Editing a nanobody against dihydrofolate reductase

The target is dihydrofolate reductase from Bacteroidia, an enzyme of folate metabolism. The site combines helical surface with neighbouring strands and loops, and the binder is a nanobody. All structures and outcomes here are model predictions, and none has been checked by experiment.

Target sequence: MKLSIIVAVAADNAIGKNNDLLWHLPADLKRFKETTMGHTVIMGRNTFYSLPKGALPNRRNIIISTTLKEVSGAECFPSVEKALEAVAQEKEVFVIGGAQLYRATLPFADRLYFTRVSASFGEADTFFPDVNFTEWRPIRSQHFEADEKNIYATTLTIYDRIPYFFNTNKR

Starting nanobody: EVQLVESGGGLVQTGDSLRLSCAASGSSSISYFPAWFRQAPGKQRELVARVMGRDDIDYADFAKVRFTISRDTAKQTVYLQMSSLRPEDTAVYYCAVLSGSDVYWGQGTQVTVSS

The two are predicted to dock like this:
């Protein structure tokens, strides 16, 4: 199973305020959809309730919560550990937030879909954990200019963890 | 809450072997997601080995031939067997465990490899 993180961060590492995004970038949302379509997405309770239309269509939605039991369009697990056990047979699984889940999963992630938003937000209260980029190799990087609908420029970089791992149980 | 204690470090010579241990205390302490990291002086912490579920084990390139991660759930202990040690393996070695929804870290054990 490949464990991937997908995130958009501001120049100051901010990812949100009051359980909501600091920006609206339709092109970034489209890339997020294209990347995650047909895959399992894992998120915290607050991230799920920030989704404007509830569960993400055509993706297996998993919510990490000790209190939620049944949510329309999603499966609830009491912990990240239990969720990862339940998806161990899948080819690729995406962590989509929030900050606590990013912090818990980053040491164990294989791939990082990292979008840098070319702006700073002084009012943010939620931040992505610090990344030791010497552990990560950029395998693709693409810059997107601002336009009428996307008021901030963005750079998407896909990182694979260094060194590249293979399963040694079969050696 | 999980507490991790590493042991087994020390001063050894090039070519020696060491077995590091990471004893976990607390309910459901050893999971399918333990890892070893190391930090050499003046360098950033780097992944050495990790377990990703029941039988999915990954190694850093420098470790994949010489090091073996294992676990003993009865003893609530994670091991790192290190062989053919080199001076560049000198570092503080840290155990990490994803348990529940948090990552727990030990305080580290020093490994020093002399020429």
């Amino acid at each position: 199973m490949k464990l991937s993180i997908i995130v958009a961060v501001a120049a100051d590492n901010a990812i949100g305020k009051n359980n909501d995004l600091l920006w609206h970038l339709p092109a970034d949302l489209k890339r997020f959809k294209e990347t995650t379509m047909g895959h399992t997405v894992i998120m915290g309770r607050n991230t799920f309730y920030s989704l404007p239309k509830g569960a993400l269509p055509n993706r297996r939605n998993i919510i990490i919560s000790t209190t939620l039991k049944e949510v329309s369009g999603a499966e609830c697990f009491p912990s990240v550990e239990k969720a990862l056990e339940a998806v161990a047979q899948e080819k690729e699984v995406f962590v989509i937030g929030g900050a606590q889940l990013y912090r818990a999963t980053l040491p164990f992630a294989d791939r990082l879909y990292f979008t840098r938003v070319s702006a700073s937000f002084g009012e943010a209260d939620t931040f992505f954990p610090d990344v030791n980029f010497t552990e990560w190799r950029p395998i693709r990087s693409q810059h997107f200019e601002a336009d009428e609908k996307n008021i901030y420029a963005t750079t998407l970089t896909i990182y694979d963890r260094i060194p590249y791992f293979f399963n040694t149980n079969k050696r | 809450e999980v507490q991790l204690v590493e042991s087994g470090g020390g001063l050894v010579q090039t070519g020696d072997s060491l077995r590091l241990s990471c004893a976990a205390s607390g309910s459901s302490s050893i999971s399918y997601f333990p890892a070893w990291f190391r930090q050499a002086p003046g360098k950033q912490r780097e992944l050495v080995a990790r377990v990703m579920g029941r039988d999915d084990i990954d190694y850093a390139d420098f470790a994949k031939v010489r090091f073996t991660i294992s676990r003993d759930t009865a003893k609530q202990t994670v091991y790192l067997q290190m062989s053919s040690l080199r001076p560049e393996d000198t570092a503080v070695y840290y155990c990490a465990v994803l348990s529940g929804s948090d990552v727990y870290w030990g305080q580290g054990t020093q490994v020093t490899v002399s020429s």

Numbering runs sequentially along each chain and follows no antibody scheme. At the start, the binder's CDR1 and CDR3 loops meet the target's helical residues Val80, Glu81, Leu84 and Ala104, along with Pro107 and Phe108. CDR2 reaches the target's Met1 and Asp110, and the framework lies against Asn132, Glu135 and Pro163. Each trial edits the incumbent, the best design so far, and is compared with it.

Q: What does L98V do in CDR3?

A: Predicted binding is much weaker, and the starting design stays. The binder's Leu98 packs against the target's Val80 and Phe108, whereas the valine variant has no reliable pose. Valine is also hydrophobic, but probably too short to span this patch.

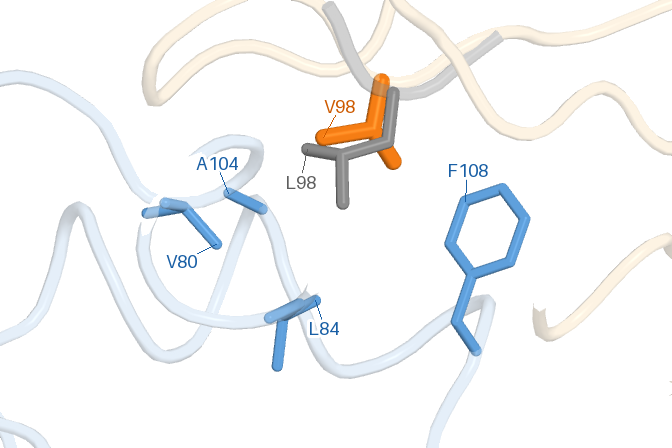
L98V laid onto the earlier design's pose near the target's Val80, Leu84, Ala104 and Phe108, with the old side chain gray, the new one orange and target residues blue. Each close-up shows one of several predicted models, with close polar atoms joined by dashes; some don't hold up in repeat predictions, and the text doesn't count them.

Q: What follows from D58L in CDR2?

A: The modelled interaction gets stronger, and this variant becomes the incumbent. The binder's Asp58 packs on the target's Phe165 but sits near the like-charged Asp110. Leucine only grazes Asp110, Arg161 and Tyr164, so relief of repulsion is a likelier cause than new packing. Elsewhere, the binder's Leu47 shifts from Phe165 to Arg161, Tyr32 leaves Glu85, and Gln44 loses its hydrogen bond to Asn132.

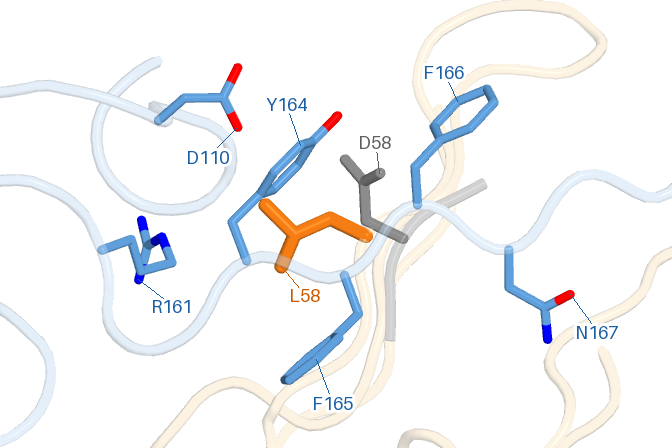
D58L near the target's Asp110, Arg161, Tyr164 and Phe165.

Q: How does S99E/G100N fare in CDR3?

A: It brings a predicted gain, and both edits are carried forward. Binder position 99 only brushes the target's Glu81, before and after. Asn100 keeps a backbone hydrogen bond to Glu81 but loses glycine's backbone-to-backbone bonds with Val80 and Glu81, while the binder's Ser101 gains a backbone bond to Glu81. This exchange does not clearly explain the gain, and neither edit can be credited alone.

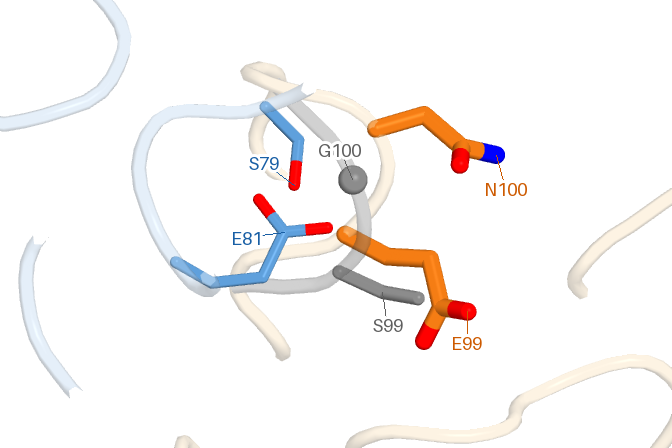
S99E/G100N beside the target's Ser79 and Glu81.

Q: What happens with S101L, also in CDR3?

A: Predicted affinity decreases sharply, so the incumbent stays. The binder's Ser101 hydrogen-bonds to the backbone of the target's Val80 and, through its own backbone, to Glu81. Leucine gives up both to pack on the target's Ile64 and Gln100. The binder's Ser29 gains packing on Glu81 as Leu98 loses it, and Asn100 gains a backbone bond to Val80. The new contacts apparently cannot replace serine's polar anchoring.

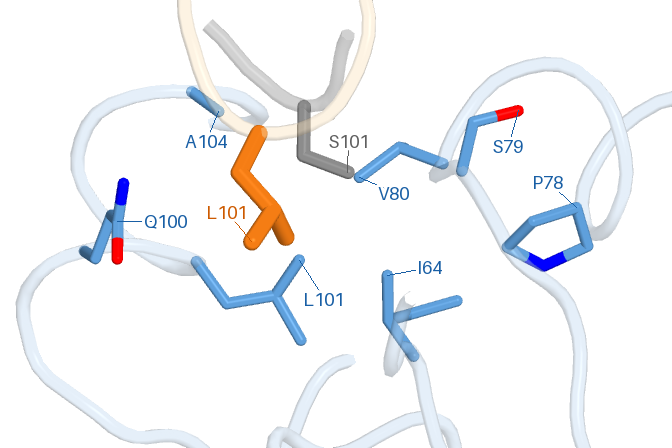
S101L among the target's Ile64, Val80 and Gln100.

Q: What is the effect of V103Y, further along CDR3?

A: The variant is far less likely to bind, by the model, and is dropped. The binder's Val103 packs on the target's Ala104 and Pro107, but with tyrosine no pose is dependable. A large aromatic ring may not fit against this close helical surface.

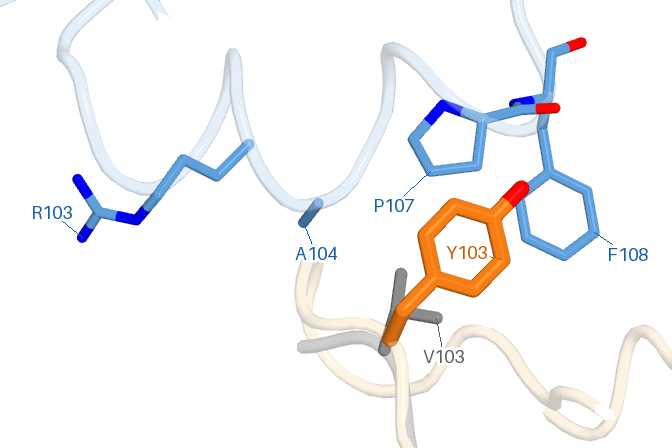
V103Y laid onto the earlier design's pose near the target's Ala104, Pro107 and Phe108.

Q: What about two threonines in CDR3, E99T/S101T?

A: The result is a large predicted loss, and the pair is discarded. The binder's Glu99 skims the target's Glu81, while Ser101 bonds to Val80 and Glu81. The variant has no trustworthy pose. Threonine keeps a hydroxyl, but its extra methyl might crowd position 101, although the edit at 99 could also be responsible.

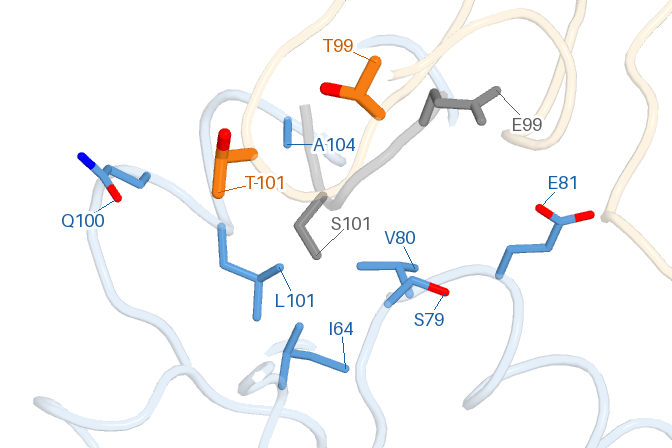
E99T/S101T near the target's Ser79, Val80, Glu81 and Gln100.

Q: What does D56L do in CDR2?

A: The modelled interaction gets much weaker, and aspartate stays. In the incumbent, the binder's Asp56 makes only slight contact with the target's Met1. Leucine packs on Met1, Phe165 and Asn167, while the binder's Leu58 gains packing on Phe165 and Ser101 on Val80. These added contacts do not explain the loss, though the position may prefer a polar group.

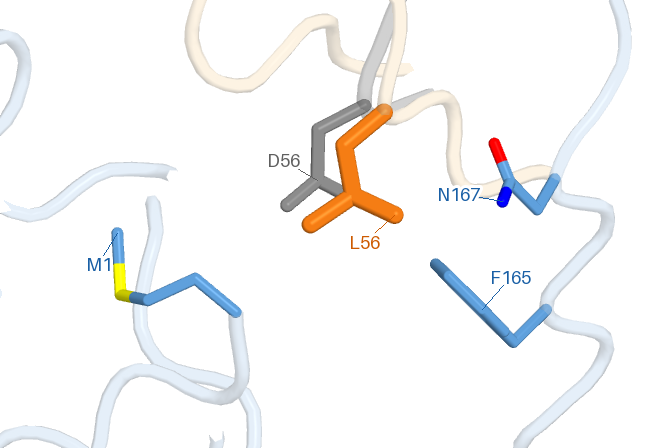
D56L beside the target's Met1, Phe165 and Asn167.

Q: How does Y59D/L98Y, spanning CDR2 and CDR3, compare?

A: Predicted binding is far weaker, and neither edit is kept. The binder's Tyr59 hardly meets the target's Ile162, whereas Leu98 now packs on Val80, Glu81, Ala104 and Phe108. The variant cannot be placed with confidence. Tyrosine may overfill the space that valine seemed to underfill, but the new charge at 59 may contribute too.

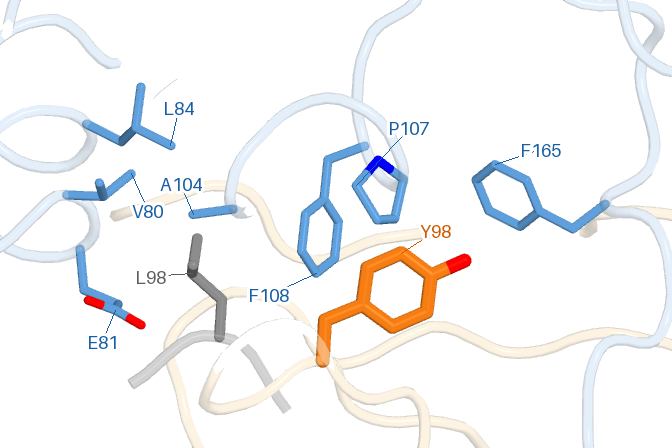
L98Y among the target's Val80, Glu81, Ala104 and Phe108.

Q: What comes of N100I in CDR3?

A: A steep predicted loss follows, so asparagine remains. The binder's Asn100 makes a backbone hydrogen bond to the target's Glu81, and the isoleucine variant has no reliable pose. Glycine and asparagine both adopt turn shapes that beta-branched isoleucine resists, so loop geometry is a plausible cause.

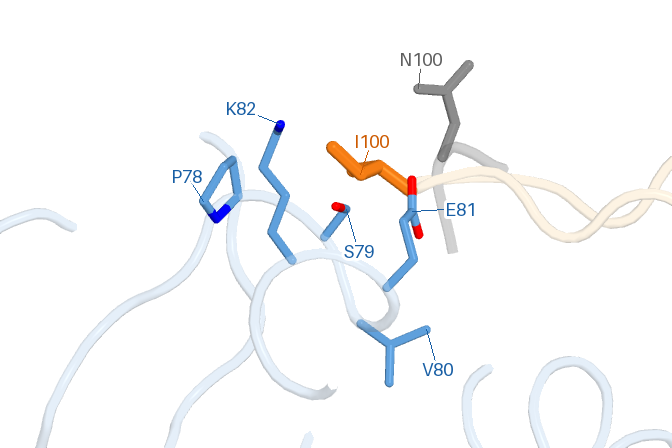
N100I laid onto the earlier design's pose near the target's Ser79, Val80 and Glu81.

Q: What does F33N/P34V change in CDR1?

A: Predicted affinity decreases, and the incumbent holds. The binder's Phe33 packs on the target's Glu81, Leu84 and Glu85, whereas asparagine only brushes Glu81 and Phe108. Position 34 grazes Phe108 as either proline or valine, and the binder's Leu98 loses its packing on Glu81. Losing the ring is a likely cause, though the two edits are not separated.

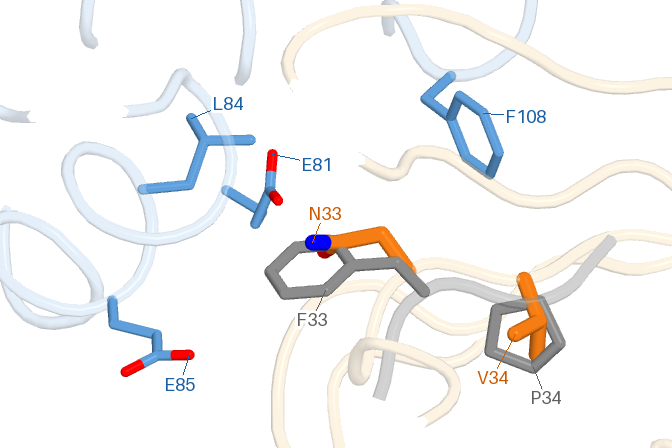
F33N/P34V near the target's Glu81, Leu84, Glu85 and Phe108.

Q: What happens with R50I/S101N, in CDR2 and CDR3?

A: This design is much less likely to bind, by the model, and is set aside. The binder's Arg50 forms a salt bridge with the target's Asp110, packs on Phe108 and hydrogen-bonds to its backbone. Ser101 bonds to Val80 and Glu81. No convincing pose remains after the edits. Isoleucine cannot supply arginine's charge or side-chain bonds, and asparagine may be too large at 101, so either could account for the loss.

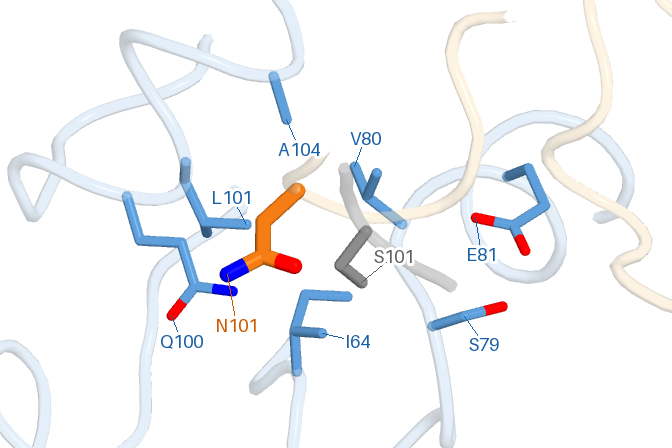
S101N laid onto the earlier design's pose near the target's Val80, Glu81 and Gln100.

Q: How does F33L fare in CDR1?

A: Predicted binding is weaker, and phenylalanine stays. Leucine at binder position 33 still packs on the target's Glu81 but no longer on Leu84 or Glu85. The binder's Arg50 also loses its bond to the Phe108 backbone, while Glu46 gains packing on Glu135 and Val103 on Phe108. Together with the asparagine variant, this suggests that the helix needs the ring's breadth as well as its hydrophobicity.

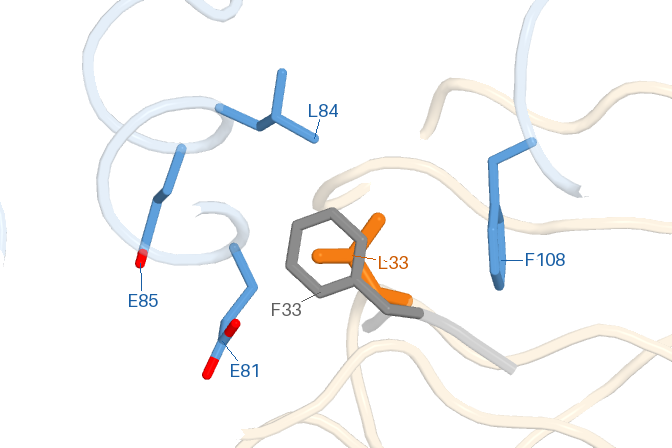
F33L beside the target's Glu81, Leu84 and Glu85.

Q: What is the effect of D56G in CDR2?

A: The modelled interaction gets weaker, and the edit is dropped. The light touch of the binder's Asp56 on the target's Met1 gives way to no steady contact. So small a change explains little, though glycine may loosen the loop, and it offers no polar side chain.

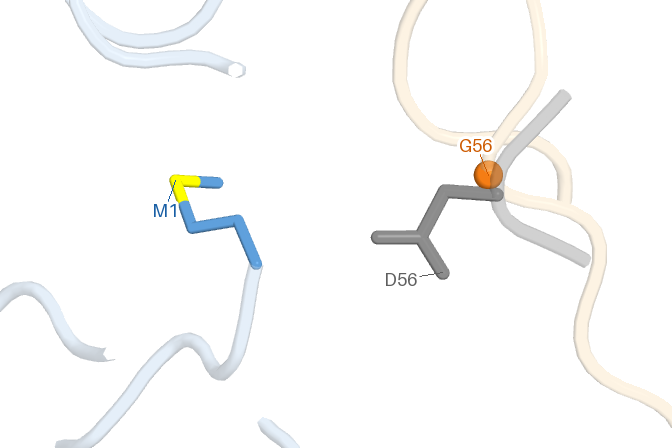
D56G near the target's Met1.

Q: What about D56N at the same position?

A: Predicted affinity increases, making this variant the incumbent. Where aspartate only grazes the target's Met1, the binder's Asn56 hydrogen-bonds to its backbone. The amide has about the same size as the carboxylate, but is neutral and can donate a hydrogen bond. A well-placed polar group would also explain why leucine and glycine do worse.

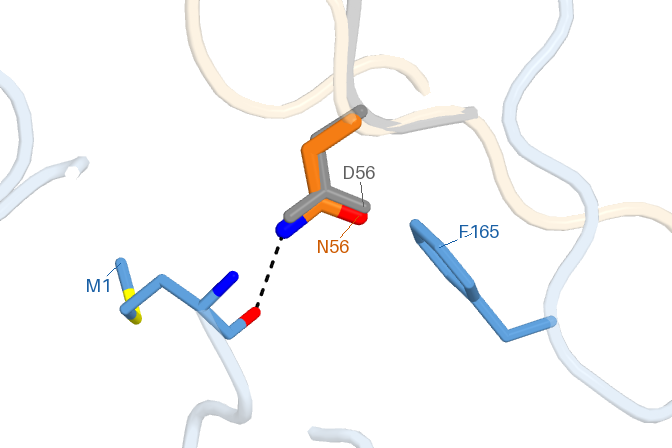
D56N beside the target's Met1 and Phe165.

Q: What does S101G do in CDR3?

A: Predicted binding is much weaker, so serine is retained. In this incumbent, the binder's Ser101 bonds to the backbone of the target's Val80 and uses its own backbone to bond to Glu81 and Gln100. Glycine keeps only the Glu81 bond. Since glycine adds no bulk, the loss points to the hydroxyl and perhaps the loop shape it supports.

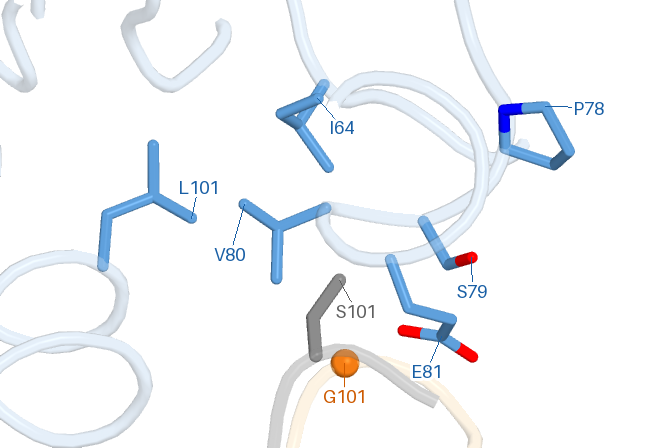
S101G near the target's Ile64, Val80 and Glu81.

Q: What follows from R54L in CDR2?

A: Predicted binding is about the same, and the incumbent stays. Neither arginine nor leucine at binder position 54 makes steady contact with the target, which probably explains why removing the charge matters so little.

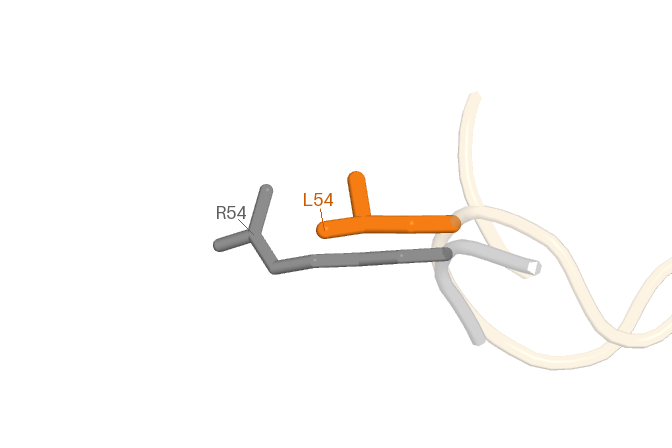
R54L, with no target residue close enough to be drawn.

Q: How does D55R/S101L, in CDR2 and CDR3, compare?

A: It gives a large predicted loss and is not kept. Binder position 55 has no steady target contact with either charge. The binder's Leu101 again trades serine's hydrogen bonds for packing on the target's Ile64 and Gln100. As before, the binder's Ser29 gains and Leu98 loses contact with Glu81, and Asn100 bonds to Val80. Val103 also picks up Pro107. S101L alone caused a large predicted loss earlier, so it probably dominates here.

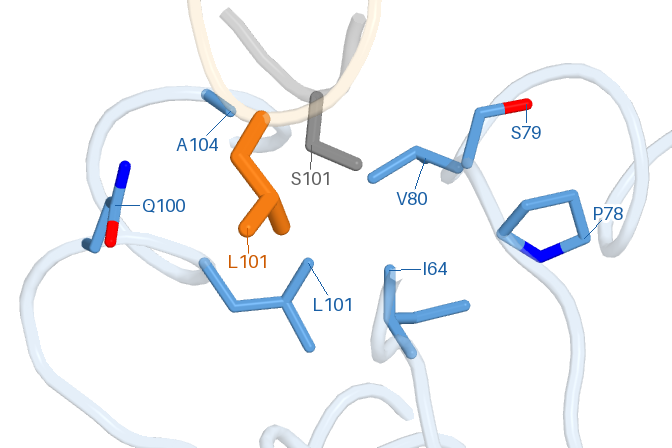
S101L among the target's Ile64, Val80 and Gln100.

Q: What comes of Y59F in CDR2?

A: The modelled interaction is essentially unchanged, and tyrosine stays. The binder's Tyr59 has no steady contact in this incumbent, and phenylalanine merely brushes the target's Ile162. The hydroxyl seems to contribute little.

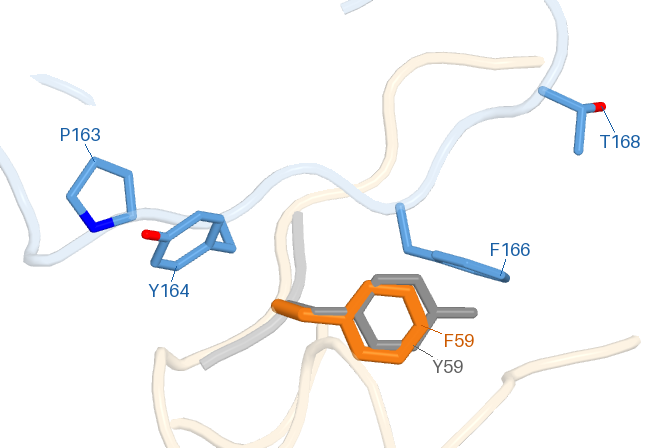
Y59F near the target's Pro163, Tyr164 and Phe166.

The best design overall carries D56N/D58L/S99E/G100N. Its predicted binding is much stronger than that of the starting nanobody, and its interface is modelled with confidence.

Final nanobody: EVQLVESGGGLVQTGDSLRLSCAASGSSSISYFPAWFRQAPGKQRELVARVMGRDNILYADFAKVRFTISRDTAKQTVYLQMSSLRPEDTAVYYCAVLENSDVYWGQGTQVTVSS

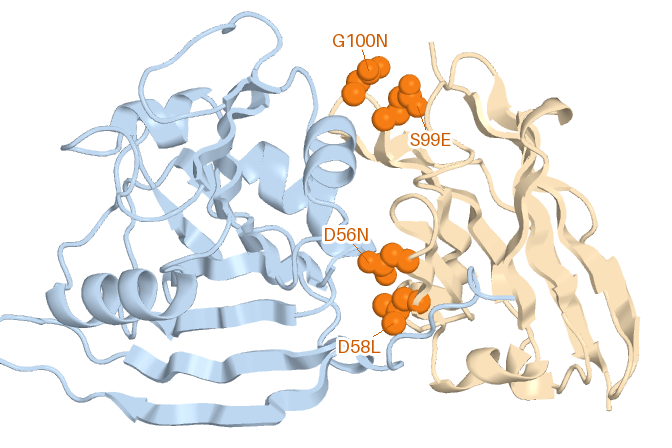
The whole final complex, with the target pale blue, the binder pale orange and side chains that differ from the start as orange spheres.

Against this target, the predictions favor closely fitted hydrophobic side chains on the helical patch. The binder's Phe33 covers the target's Glu81, Leu84 and Glu85, Leu98 sits against Val80, Glu81, Ala104 and Phe108, and compact Val103 meets Ala104. Beside them, the favored CDR3 has turn-friendly Asn100, introduced together with Glu99, and a small hydroxyl-bearing Ser101 that bonds to the target's Val80 backbone.

In CDR2, the predictions favor a neutral amide at binder position 56 for the target's Met1 backbone, and uncharged leucine at 58 near Asp110. Arg50 keeps its salt bridge to Asp110, though it was never edited alone. The binder's unedited framework adds contacts from Phe37, Arg45 and Leu47 to the target's Pro107, Asn132 and Glu135, respectively, while positions 54 and 59 tolerate the single edits tried.

The predictions disfavor smaller side chains at binder positions 33 and 98, a bulky ring at 103, isoleucine at 100, an acid at 58, and leucine or glycine at either 56 or 101. At those last two positions, they favor a well-placed hydrogen bond over extra hydrophobic contact.